User: The target is CcdB, a bacterial toxin that poisons DNA gyrase, with this sequence: MAQFDIYKTDLELAPLLLEVQSNLLSGLDTKVVIPLIENKKSTPEQLARLHPIVNIEGTEYIIRTAELGAVPKSLLTNKVSNIEDQYRQKIIDALDFLILGF

The binder is a nanobody, starting from: QVQLQESGGGLVQSGGSLRLSCAASRNISSLNIVGWYRQAPGNQRELVASILGSWFKTYVDSVKGRFTISRDIAENTVYLQMNSLNPEDTAVYYCKGSRYTDTSVNRYWGKGTQVTVSS

Which part of the toxin is the site?

Reply: It spans the target's loop from Thr9 to Ala14, nearby Leu17 and Pro35, the loop and strand from Glu67 to Pro72, and helical Ser74 and Leu75. Every structure here is a model, and every gain, loss or tie in binding is computed rather than measured. Numbering runs sequentially along each chain, without an antibody scheme.

User: What does Ser54Asp do in the nanobody?

Reply: Predicted binding is about the same. The swap adds a negative charge to CDR2, but neither the start nor the variant docks in a reliable way, so there are no contacts to compare. The start remains the current lead.

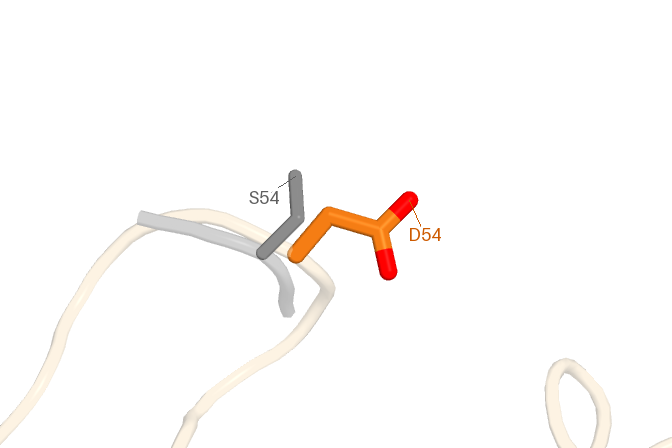
Ser54Asp, with no target residue near enough to draw; close-ups show the old side chain in gray, the new in orange and target residues in blue. Dashes in these pictures mark polar contacts in a single prediction; the text counts only contacts that most of the models share.

User: And Phe56Gly with Tyr100Asn?

Reply: Together they weaken predicted binding. CDR2 and CDR3 each give up an aromatic ring, which might cost packing surface, but the docking is too uncertain to tell.

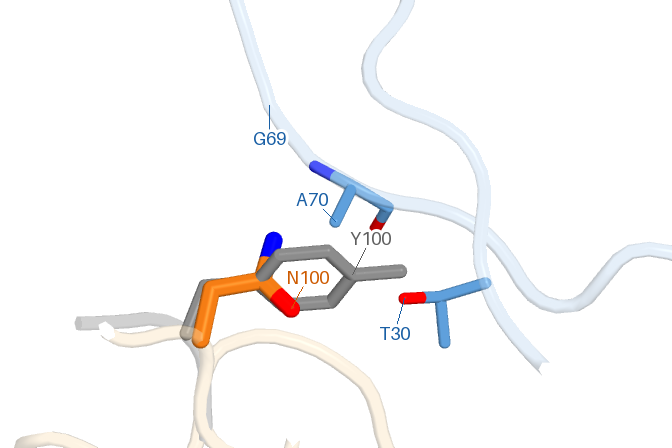
Tyr100Asn near target Thr30, Gly69 and Ala70, with the old binder laid onto the new pose.

User: How about Leu52Arg with Asp102Gly?

Reply: This variant is predicted to bind more weakly. CDR2 gains a positive charge and CDR3 loses a negative one. With no settled pose, neither swap can be singled out.

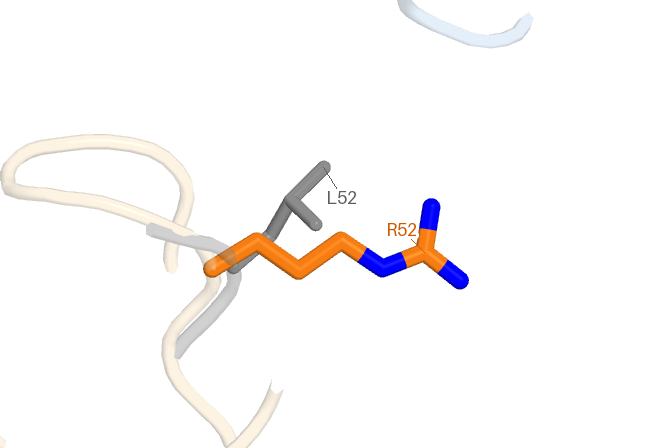
Leu52Arg, with the old binder laid onto the new pose and no target residue in range.

User: What about Leu52Thr alone?

Reply: Predicted binding is weaker. Threonine is shorter and more polar than leucine, so this CDR2 position may need hydrophobic bulk, though no dependable contacts confirm that.

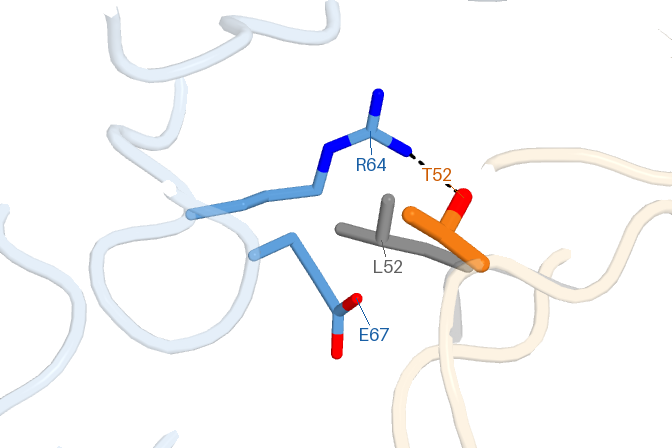
Leu52Thr near target Arg64 and Glu67, with the old binder laid onto the new pose.

User: And Thr101Val?

Reply: It leaves predicted binding essentially unchanged. Trading a hydroxyl for a methyl preserves the shape of this CDR3 side chain. The pose is still unresolved, and the swap is not kept.

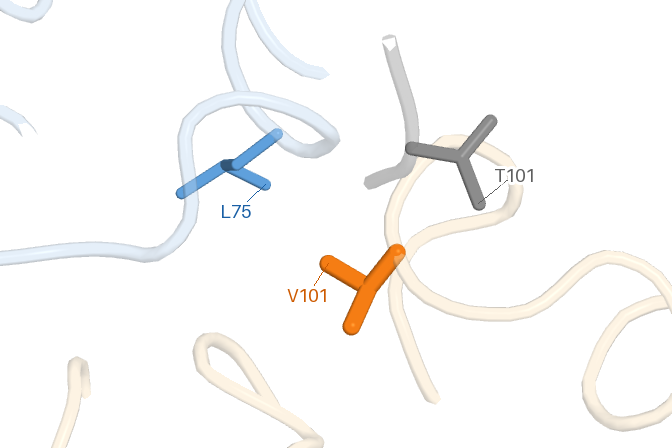
Thr101Val near target Leu75, with the old binder laid onto the new pose.

User: What happens with Trp55Lys?

Reply: Weaker binding is predicted. A flexible, charged chain replaces a broad ring in CDR2. Lost packing surface is a plausible cause, although neither design can be placed on the toxin with confidence.

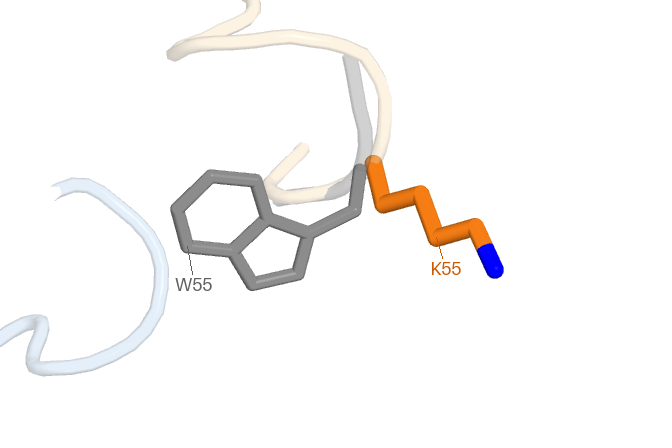
Trp55Lys, with the old binder laid onto the new pose and no target residue in range.

User: And Phe56Ile with Val105Asn?

Reply: The pair comes out weaker in predicted binding. Position 56 in CDR2 stays hydrophobic but loses its ring, while 105 in CDR3 turns polar. The docking remains too doubtful to separate their effects.

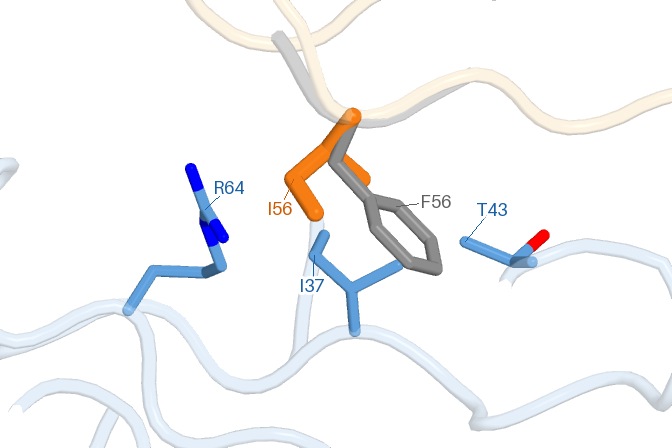
Phe56Ile near target Ile37, Thr43 and Arg64, with the old binder laid onto the new pose.

User: What does Asn32Asp do?

Reply: Predicted binding is stronger, and this variant becomes the current lead. A credible pose now emerges, with Asp32 in CDR1 resting against the target's Leu75. Aspartate is nearly the same size as asparagine, so the charge may be what matters, but a contact with leucine does not explain why.

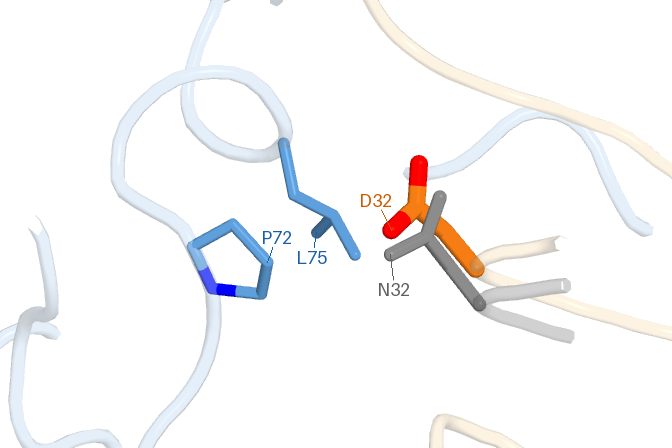
Asn32Asp beside target Pro72 and Leu75.

User: How about Leu52Ser with Ser98Gly?

Reply: Predicted binding becomes much weaker. In the current lead, Leu52 in CDR2 packs against target Leu17, and Ser98 in CDR3 hydrogen-bonds to target Asp10. The swaps remove the hydrophobic bulk and the hydroxyl behind those contacts, and the pose turns uncertain. Either loss could be responsible.

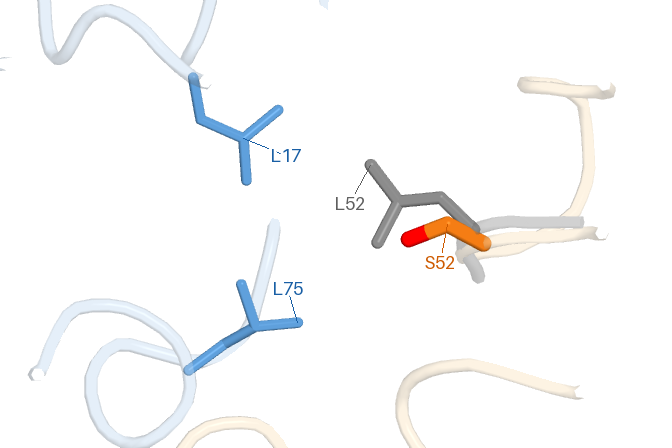
Leu52Ser near target Leu17 and Leu75, with the variant laid onto the earlier pose.

User: And Asp32Lys?

Reply: It weakens predicted binding. Aspartate sat against target Leu75, whereas lysine leaves no reliable pose. Since aspartate also outdoes asparagine, this CDR1 position seems to prefer a short, negative side chain.

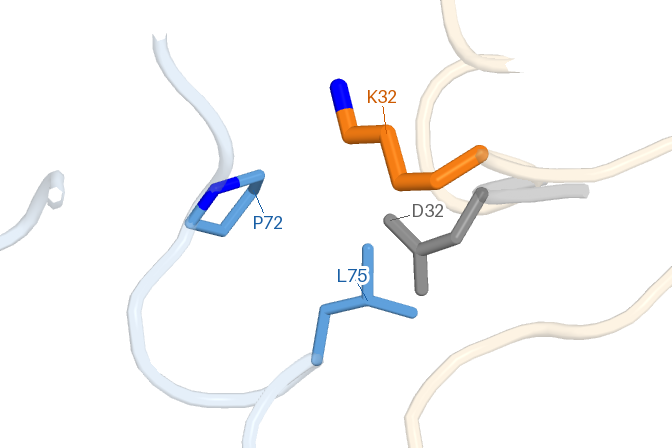
Asp32Lys beside target Pro72 and Leu75.

User: What about Gly53Leu with Ser104Glu?

Reply: Stronger binding is predicted, and both swaps join the current lead. Gly53 in CDR2 made no lasting contact, but leucine reaches the target's Val71 and Pro72, a nonpolar patch that suits it. Position 104 in CDR3 has no consistent partner either way. Elsewhere, the binder's Ser98 and Arg107 gain packing against target Asp10, while Tyr100 loses a hydrogen bond to it. Leu53 is the likelier contributor, though neither swap appears alone.

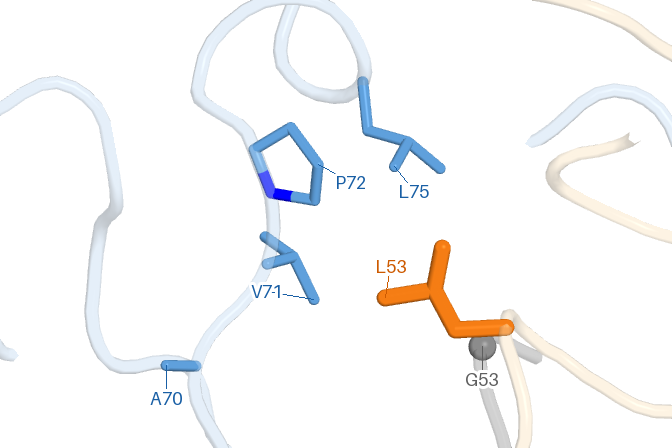
Gly53Leu beside target Ala70, Val71, Pro72 and Leu75.

User: And Leu52Pro?

Reply: Predicted binding is far weaker. Leucine lay against target Leu17, and with proline the pose is no longer trustworthy. Proline has less reach and restricts the backbone, so it may both forfeit that packing and distort CDR2.

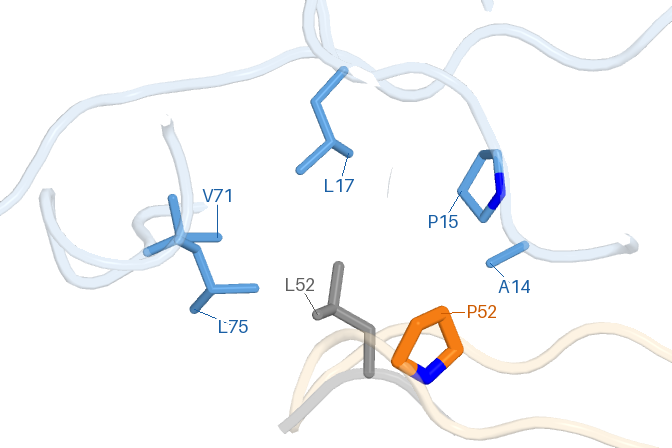
Leu52Pro near target Pro15, Leu17 and Val71, with the variant laid onto the earlier pose.

User: How does Leu52Met with Tyr59Lys fare?

Reply: The variant is predicted to bind much more weakly. Of these CDR2 residues, Leu52 met target Leu17 and Tyr59 only grazed target Leu13; afterwards the docking is unreliable. Methionine is hydrophobic too, so leucine's branched shape may matter, but the new lysine could equally be the cause.

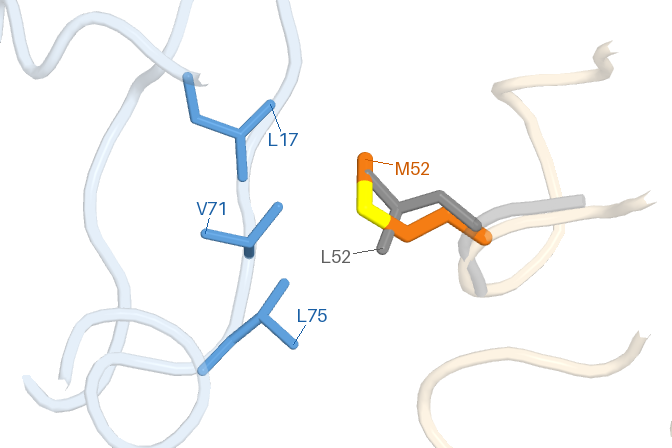
Leu52Met near target Leu17, Val71 and Leu75.

User: And Ser29Ala with Ser30Glu?

Reply: Predicted binding holds about level. Neither CDR1 position engages the toxin consistently, before or after. The binder's Leu47 picks up packing with target Glu12, and Trp55 with target Pro35, without a net benefit, so the current lead stands.

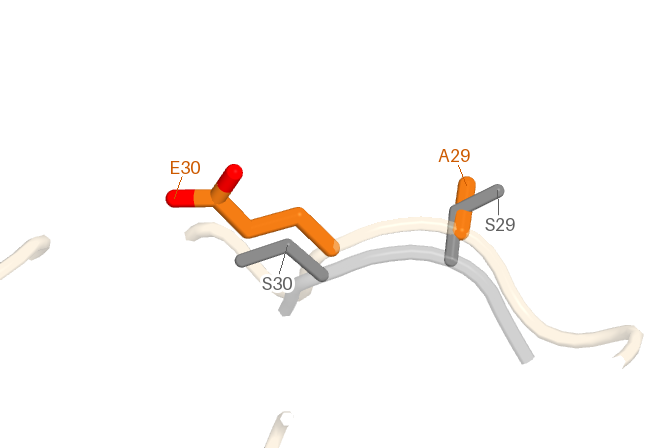
Ser29Ala and Ser30Glu, with no target residue near enough to draw.

User: What about Ser50Asn with Phe56Pro?

Reply: These make predicted binding far weaker, and no convincing pose remains. In CDR2, Ser50 just brushed target Leu11, while the Phe56 ring lay against target Pro15, Pro35, Ile37 and Glu67. Proline cannot cover that largely nonpolar surface, which is the likelier explanation, though Asn50 may contribute.

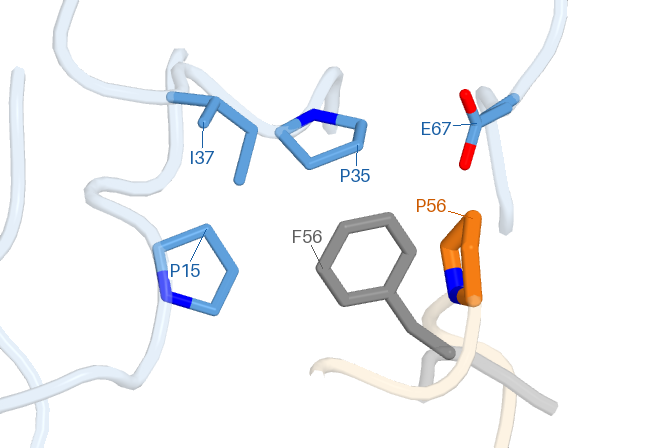
Phe56Pro near target Pro15, Pro35, Ile37 and Glu67, with the variant laid onto the earlier pose.

User: And Ser30Ile with Arg99Glu?

Reply: Predicted binding is much stronger, so both enter the current lead. Neither position, 30 in CDR1 or 99 in CDR3, holds a contact with the toxin before or after. The interface shifts instead: the binder's Ile33 now packs against target Asp10, and Leu52 and Phe56 against target Leu11. Leu52 leaves target Leu17, and Phe56 leaves target Pro15 and Ile37. An indirect effect on loop shape or charge is possible, but the contacts do not show which swap matters or why.

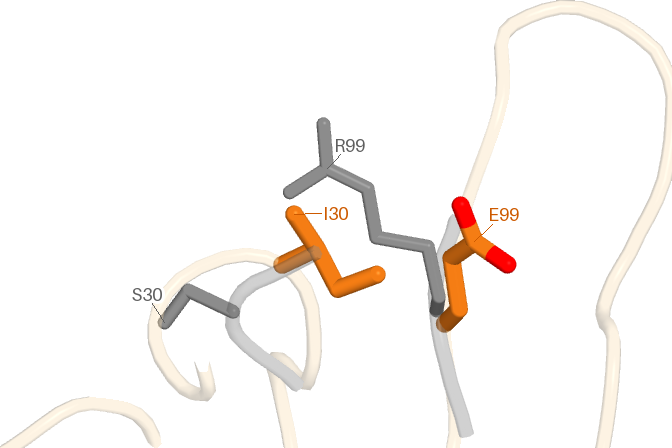
Ser30Ile and Arg99Glu, with no target residue near enough to draw.

User: What does Tyr100Pro with Asp102Asn do?

Reply: Much weaker binding is predicted. In CDR3, Tyr100 packed against target Thr9 and Leu75 and hydrogen-bonded to the backbone of target Asp10, while Asp102 only skimmed target Ser74. Neither replacement keeps a stable contact. The binder's Lys96 gains a salt bridge to target Asp10, but that does not compensate. Losing the tyrosine probably matters most, though the swaps are not separated.

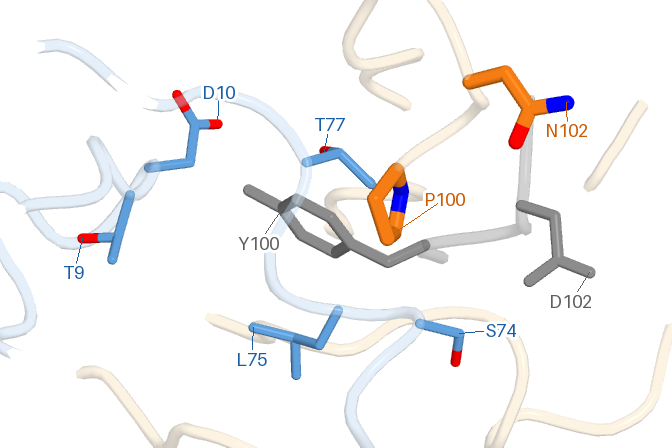
Tyr100Pro and Asp102Asn near target Thr9, Asp10, Ser74, Leu75 and Thr77.

User: Which design is best overall?

Reply: The one carrying Ser30Ile, Asn32Asp, Gly53Leu, Arg99Glu and Ser104Glu. It has a confidently modelled interface and far stronger predicted binding than the start: QVQLQESGGGLVQSGGSLRLSCAASRNISILDIVGWYRQAPGNQRELVASILLSWFKTYVDSVKGRFTISRDIAENTVYLQMNSLNPEDTAVYYCKGSEYTDTEVNRYWGKGTQVTVSS

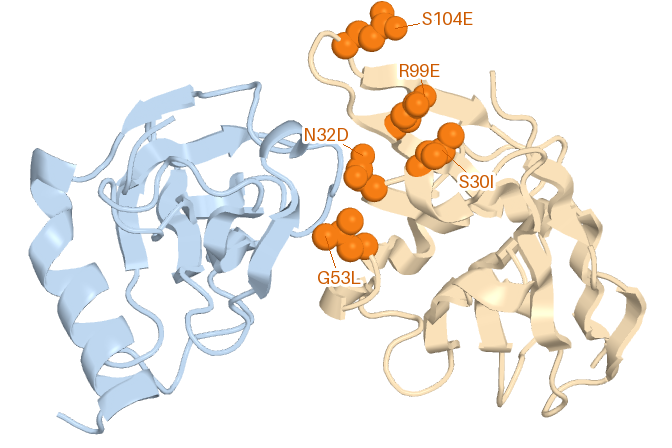
The final complex, with the target in pale blue, the binder in pale orange and the changed side chains as orange spheres.

User: So what does this target want from a binder?

Reply: The predictions favor hydrophobic and aromatic side chains in CDR2. Leu52 covers target Leu11, Leu53 covers target Val71 and Pro72, and Phe56 meets target Leu11, Ala14, Pro35 and Glu67. Trp55 lies against target Leu68 and Gly69 and hydrogen-bonds to the backbone of Ala70. The binder's Ile33 adds packing on target Asp10 and Leu11, and Leu47 and Thr58 on target Leu13.

The acidic residues of the target's loop take polar partners. Asp10 receives a hydrogen bond from Ser98, a salt bridge from Arg107 and a backbone hydrogen bond from Tyr100, while Glu12 bonds to framework Tyr37. Beside target Leu75, the models favor the Tyr100 ring and a short, acidic Asp32. Ile30, Glu99 and Glu104 arrive in favorable pairs, but their individual roles are unresolved.

The predictions argue against lysine at binder positions 32 and 55, and against replacing Leu52. Removing the rings at 56 or 100 also looks costly, although that evidence comes only from paired swaps.